# Fitting a minibinder to the strands and loop of an LVIVD repeat protein

The surface our binder covers is a patch of beta strands with a loop at its edge, where hydrophobic side chains lie among charged ones. It belongs to an LVIVD repeat-containing protein from Emticicia.

Here is the target, possibly one domain of the full protein: MKKLYLLFVMALASGCVPHLDDENTNKKVMGYKPVYIDYASARKIEVQKARSLSHPGKIYIKGNYLYVGEAGEGIHIFDNTDKASPKPVAFISIPVNKDISIKGNILYADNADDLVTIDISDLQKIKVLKRIEKAFPFPSFPNEIGWFECVNPNKGYVKGWEYVELLNPKCRR

And here is the starting minibinder, 68 residues long: MEEGLSPEAKKNLRKIIRVLKENGIDVDDLSEAQKEALREWAESKHVGSFTDEEVLLVIAFLLFFAGR

Co-folded model of the target and the binder:
Amino acid sequence: MKKLYLLFVMALASGCVPHLDDENTNKKVMGYKPVYIDYASARKIEVQKARSLSHPGKIYIKGNYLYVGEAGEGIHIFDNTDKASPKPVAFISIPVNKDISIKGNILYADNADDLVTIDISDLQKIKVLKRIEKAFPFPSFPNEIGWFECVNPNKGYVKGWEYVELLNPKCRR
Amino acid sequence: MEEGLSPEAKKNLRKIIRVLKENGIDVDDLSEAQKEALREWAESKHVGSFTDEEVLLVIAFLLFFAGR
Repeated sequence: MKKLYLLFVMALASGCVPHLDDENTNKKVMGYKPVYIDYASARKIEVQKARSLSHPGKIYIKGNYLYVGEAGEGIHIFDNTDKASPKPVAFISIPVNKDISIKGNILYADNADDLVTIDISDLQKIKVLKRIEKAFPFPSFPNEIGWFECVNPNKGYVKGWEYVELLNPKCRR
Repeated sequence: MEEGLSPEAKKNLRKIIRVLKENGIDVDDLSEAQKEALREWAESKHVGSFTDEEVLLVIAFLLFFAGR
């Protein structure tokens, strides 16, 4: 048996080192890029002009009003006196909102990692009654497995993820 | 229901179960998905600092509104 065979096997084992030198390679990889909202903007809950539905969620009926969730953004309000022709009235902006519920005159909603309760008895004068800060976990990574741009917590909450080409991503799930 | 939890999470879970019981809800009557939602929340570092009223509000939201 010739010793040359053993030398070639050892050279193949050292071939893993070139993969550790990726730092100078401009690698383009599909992955997830965070979309931020700054912390101050995320806390602003306010009544706005009615807007078009985009990603409608749960529907609630109370008296002559129809409430329709808008994924990530808050809740639409319609005058539903004529049930065949609901008329848009207003929008309650709740940034980074996943879910809502209404009981009586109180709207319950997540607002980023907080739980908020909102008095909606006067739709021209909504009032945040209670805020329970950090009630929920708020992950710094996408739901999907793969490469992602590492979250910079100084930029605010991650309100979503874009699937795009990344240059030399450093974070992975 | 306490299996595998840290000492702090166990304390939080006991607080959650006590608040439920004080409000007429036996944890043994909850679904397995509801129990898991409570276990996950018990691992949050903030549960111990919440008042009983705050705990009840978050539980109500997690179990009945957010589908957990």

The binder lays its third helix across the strands, while its second helix and the connecting loop meet the target's loop. Every structure and binding effect you will meet is computed, not measured. Each mutant is made from the running best, initially this starting design, and mutations are always in the binder.

## Glu54 to Lys and Leu57 to Met

With the running best as the baseline, Glu54 to Lys with Leu57 to Met lowers predicted affinity. Both original residues sit on the third helix against the target's Ile132, and the leucine also reaches its Lys130. The mutant cannot be placed reliably. A new positive charge near that lysine may be unwelcome, but we cannot separate the two mutations.

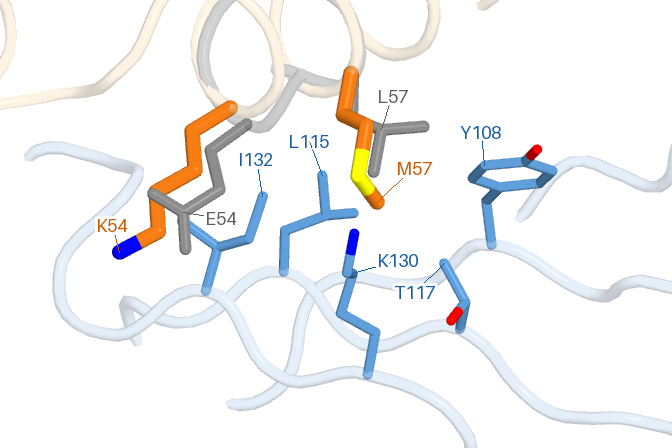
Glu54 to Lys and Leu57 to Met, with old side chains gray, new ones orange, and target residues including Lys130 and Ile132 blue. The close-ups each come from a single predicted structure, whose polar contacts are dashed; only those that persist from model to model count as bonds in the text.

## Phe61 to Met

Changing Phe61 to Met is expected to leave an about equally good binder. From the third helix, the ring rests against the target's Tyr108, Ala109, Asp110, Leu115 and Phe136. Methionine keeps all but Asp110, while the binder's Leu57 loses the target's Lys130. A flexible hydrophobic chain can apparently stand in for the ring, but the running best keeps phenylalanine.

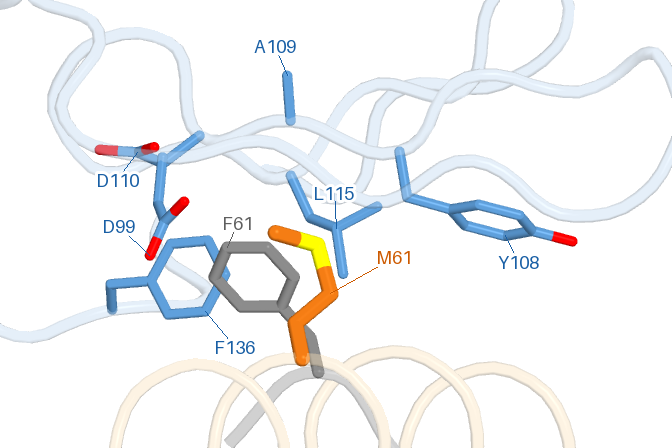
Phe61 to Met, with target residues including Tyr108, Leu115 and Phe136.

## Phe50 to Asn and Phe61 to Ala

For Phe50 to Asn with Phe61 to Ala, the prediction is worse binding. Phe50, in the binder's loop, covers the target's Ile132 and Ala135, and Phe61 fills the site we just saw. Without them, no dependable arrangement emerges. Lost hydrophobic surface is the likely cause, though each mutation's share is unknown.

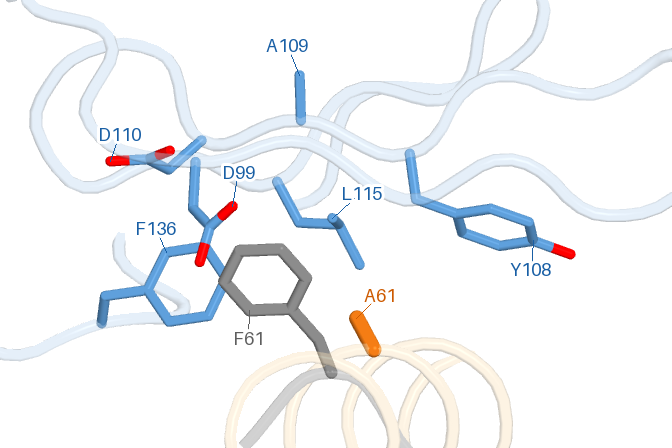
Phe61 to Ala, near the target's Tyr108, Ala109, Leu115 and Phe136.

## His46 to Gln

Relative to the running best, His46 to Gln lowers computed affinity. This loop histidine leans on the target's Lys134. Glutamine is similarly sized and also polar, yet the mutant's position becomes uncertain, and the contacts do not tell us why.

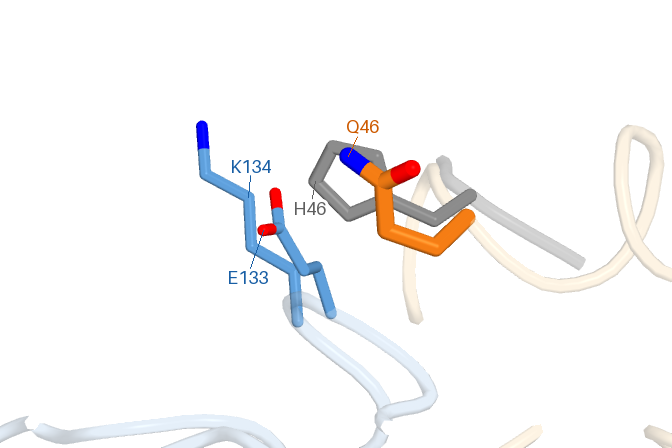
His46 to Gln, beside the target's Glu133 and Lys134.

## Phe65 to Lys

Switching Phe65 to Lys is predicted to give a stronger binder. Near the end of the third helix, phenylalanine touches the target's Ser101, whereas lysine lies against its Asp99. Elsewhere, the binder's Val58 gains the target's Phe136, and the binder's Leu57 loses the target's Lys130. A positive side chain plausibly suits this acidic neighbor, although no salt bridge is modelled. This mutant becomes the running best.

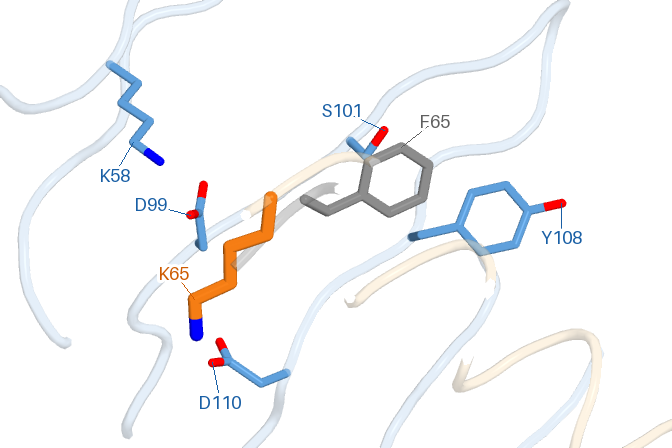
Phe65 to Lys, with target residues including Asp99, Ser101 and Asp110.

## Phe61 to Ile

For Phe61 to Ile, the computed call is far worse. In the running best, the ring touches the target's Asp99 and Ile100 as well as its earlier partners. With isoleucine, the binder finds no convincing placement. Since methionine is tolerated, shape probably matters: isoleucine is hydrophobic too, but shorter and branched close to the backbone.

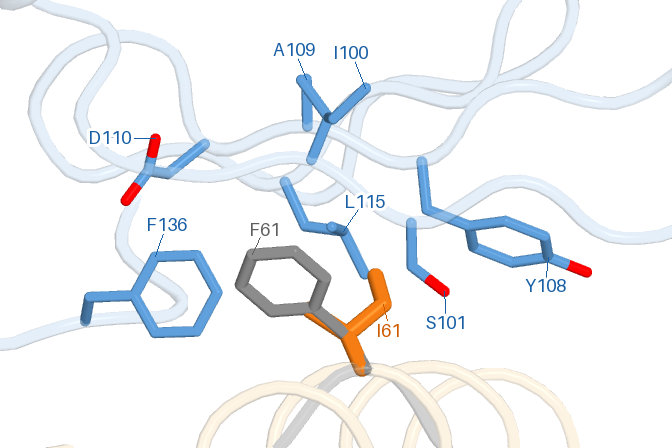
Phe61 to Ile, laid onto the earlier design's pose, near the target's Tyr108, Leu115 and Phe136.

## Leu57 to Lys and Phe64 to Tyr

Against the running best, Leu57 to Lys with Phe64 to Tyr sharply lowers predicted affinity. Leu57 meets the target's Ile132, and Phe64, two helical turns along, meets its Ser101. We have no trustworthy contacts for the mutant. A charge on a hydrophobic patch could be costly, but so could the added hydroxyl.

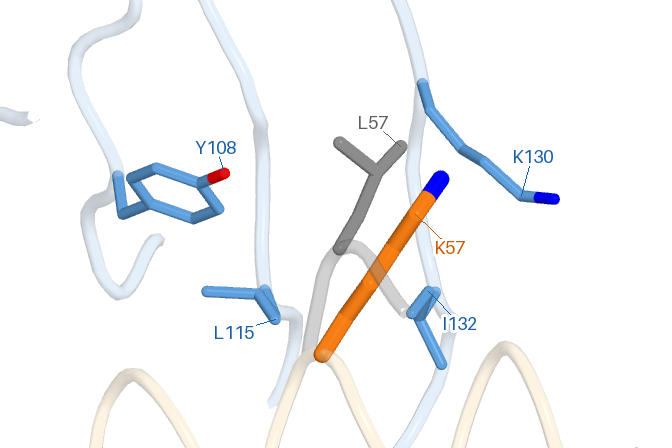
Leu57 to Lys, with the target's Tyr108, Leu115, Lys130 and Ile132.

## Val58 to Ser

Changing Val58 to Ser is expected to leave a much weaker binder. This third-helix valine nestles against the target's Ile132, Ala135 and Phe136, and the mutant has no clear docking position. Small, polar serine would probably leave a gap and bury a hydroxyl among nonpolar groups.

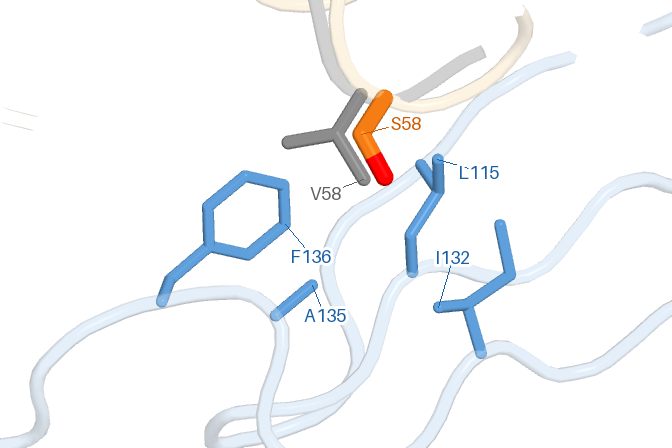
Val58 to Ser, with the target's Leu115, Ile132, Ala135 and Phe136.

## His46 to Gly

For His46 to Gly, the prediction is no real difference. The contact with the target's Lys134 disappears, and glycine makes no lasting replacement, which suggests that this contact contributes little. We keep the running best as it is.

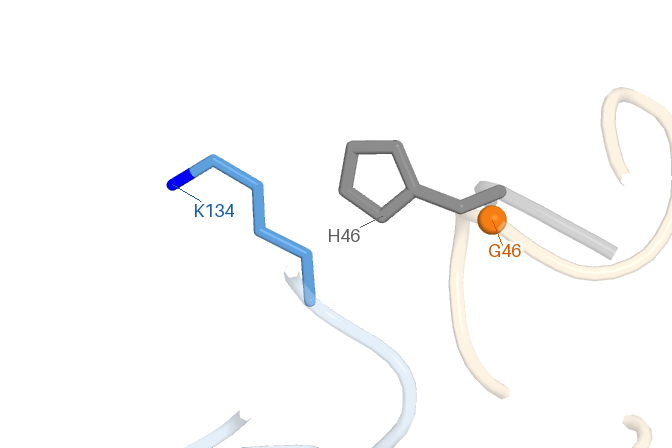
His46 to Gly, beside the target's Lys134.

## Glu54 to Ile

Taking the running best as our baseline, Glu54 to Ile greatly lowers modelled affinity. Glutamate lies against the target's Ile132, so you might expect a hydrophobic replacement to fit, yet the complex becomes uncertain. Perhaps glutamate offers its carbon chain to the target while keeping its charged tip in water, which isoleucine cannot imitate.

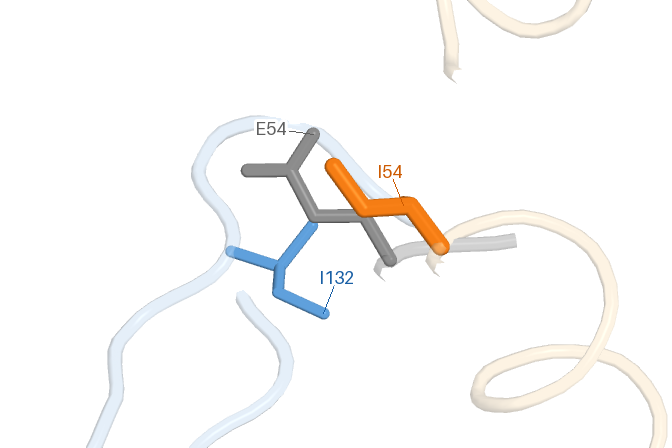
Glu54 to Ile, beside the target's Ile132.

## Lys65 to Tyr

Switching Lys65 to Tyr is predicted to give a far weaker binder. We give up the lysine beside the target's Asp99, and cannot say where tyrosine settles. The result fits a preference for positive charge, though that may not be everything, since the starting design docks with phenylalanine here.

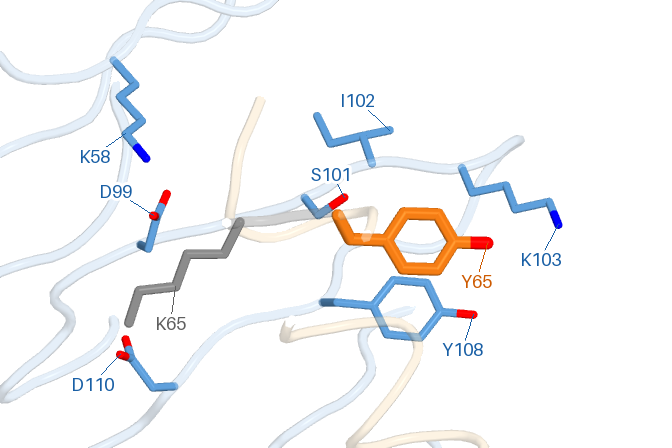
Lys65 to Tyr, laid onto the earlier design's pose, near the target's Asp99, Ser101 and Tyr108.

## Phe50 to Arg

For Phe50 to Arg, the computed call is worse. Arginine keeps the target's Ile132, loses its Ala135, and hydrogen bonds to its backbone at Glu133 and Lys134. The binder's Ser44 also gains the target's Pro137, while the binder's His46 bonds to the target's Lys134 backbone and touches its Ala135. So added contacts need not help: they may fail to repay the loss of the ring's hydrophobic cover.

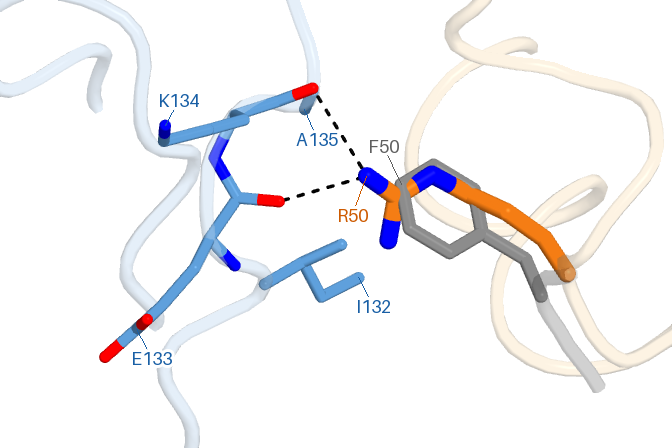
Phe50 to Arg, with the target's Ile132, Glu133, Lys134 and Ala135.

## Phe61 to Arg

Compared with the running best, Phe61 to Arg steeply lowers predicted affinity. The ring sits among the target's Tyr108, Leu115 and Phe136, and with arginine no credible complex appears. Arginine has ample reach, but burying its charge is probably too expensive, even with aspartates nearby.

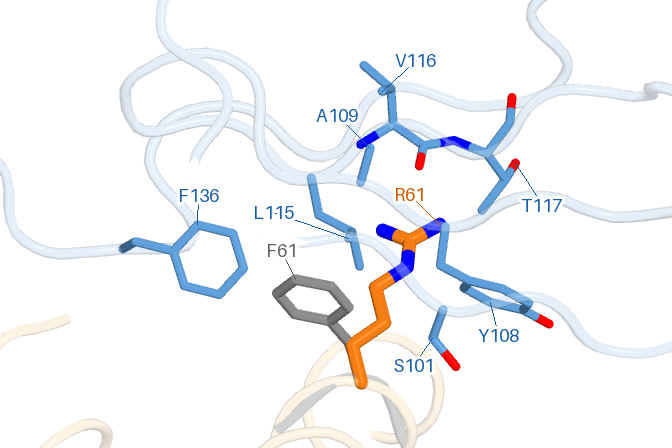
Phe61 to Arg, laid onto the earlier design's pose, near the target's Tyr108, Leu115 and Phe136.

## His46 to Asn

Changing His46 to Asn is expected to make a much stronger binder. Unlike histidine, asparagine has no persistent contact with the target, so look at its neighbors. The binder's Lys45 now hydrogen bonds to the backbone of the target's Lys134 and touches its Ala135. The binder's Ser44 gains the target's Pro137, although Leu62 on the third helix loses the target's Phe136.

Asparagine may favor a loop shape that presents those neighbors well. Simply removing histidine cannot be the explanation, given what glycine and glutamine do. The new running best carries Asn46 and Lys65.

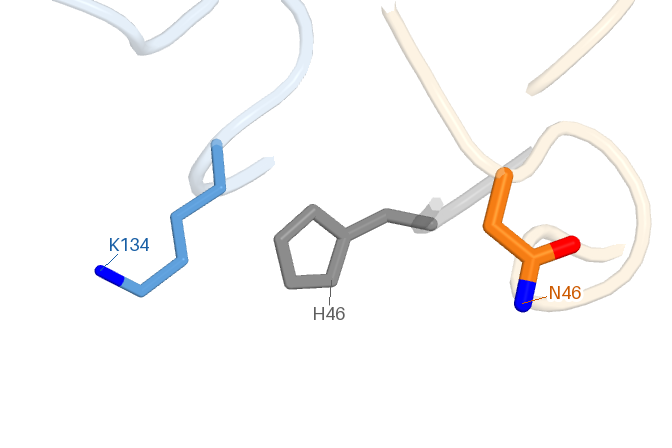
His46 to Asn, beside the target's Lys134.

## Lys45 to Glu

For Lys45 to Glu, the prediction is far worse binding. This loop lysine bonds to the target's Lys134 backbone and lies along its Ala135, Phe136 and Pro137. Glutamate holds none of these, and the binder's Ser44 loses the target's Pro137. The binder's Asn46 picks up a bond to the same backbone, apparently without compensating. Either the shorter chain or the reversed charge could be responsible.

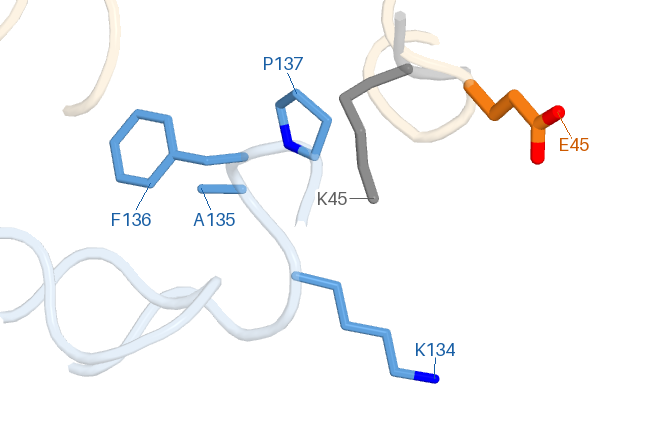
Lys45 to Glu, with the target's Lys134, Ala135, Phe136 and Pro137.

## Ala60 to Asp and Phe64 to Met

With the running best as the baseline, Ala60 to Asp with Phe64 to Met greatly raises predicted affinity. Both sit on the third helix. Where alanine makes no consistent contact, aspartate forms a salt bridge with the target's Lys103, and both touches and hydrogen bonds to its Tyr108. Where phenylalanine only grazes the target's Ser101, methionine rests against that serine, Lys103 and Tyr108. The binder's Arg68 meanwhile loses its hydrogen bond and packing with the target's Tyr60.

Charge pairing and a more adaptable side chain may both help, but neither is tested alone. We carry both forward.

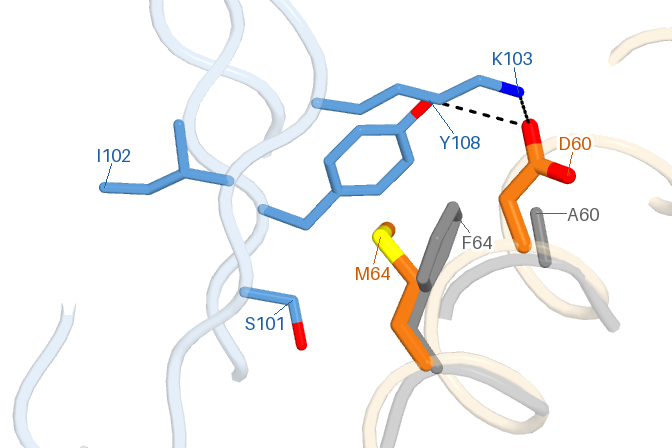
Ala60 to Asp and Phe64 to Met, with the target's Ser101, Ile102, Lys103 and Tyr108.

## What this target wants from a binder

The overall best combines His46 to Asn, Ala60 to Asp, Phe64 to Met and Phe65 to Lys. It is predicted to bind far better than the start, and its interface is modelled with confidence.

Here is its sequence: MEEGLSPEAKKNLRKIIRVLKENGIDVDDLSEAQKEALREWAESKNVGSFTDEEVLLVIDFLLMKAGR

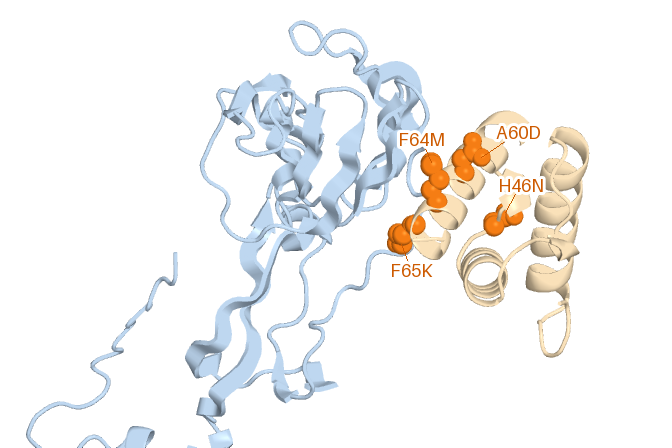
The whole final complex, with the target pale blue, the binder pale orange, and side chains that differ from the start as orange spheres.

The predictions favor a hydrophobic center, with the binder's Phe50, Leu57, Val58 and Phe61 covering the target around Leu115, Ile132 and Phe136. Binder position 61 accepts phenylalanine or methionine, while position 54 does best with glutamate among the residues tried.

Around that center, they favor complementary charges: the binder's Asp60, accompanied by Met64, near the target's Lys103, and the binder's Lys65 near the target's Asp99, which also forms a salt bridge with the binder's Arg68. Along the target's loop, they favor backbone hydrogen bonds from the binder's Trp41 and Lys45, with asparagine at position 46.

What they advise against in the binder is serine at 58, isoleucine at 54 or 61, arginine at 50 or 61, glutamate at 45, glutamine at 46, and an aromatic ring at 65.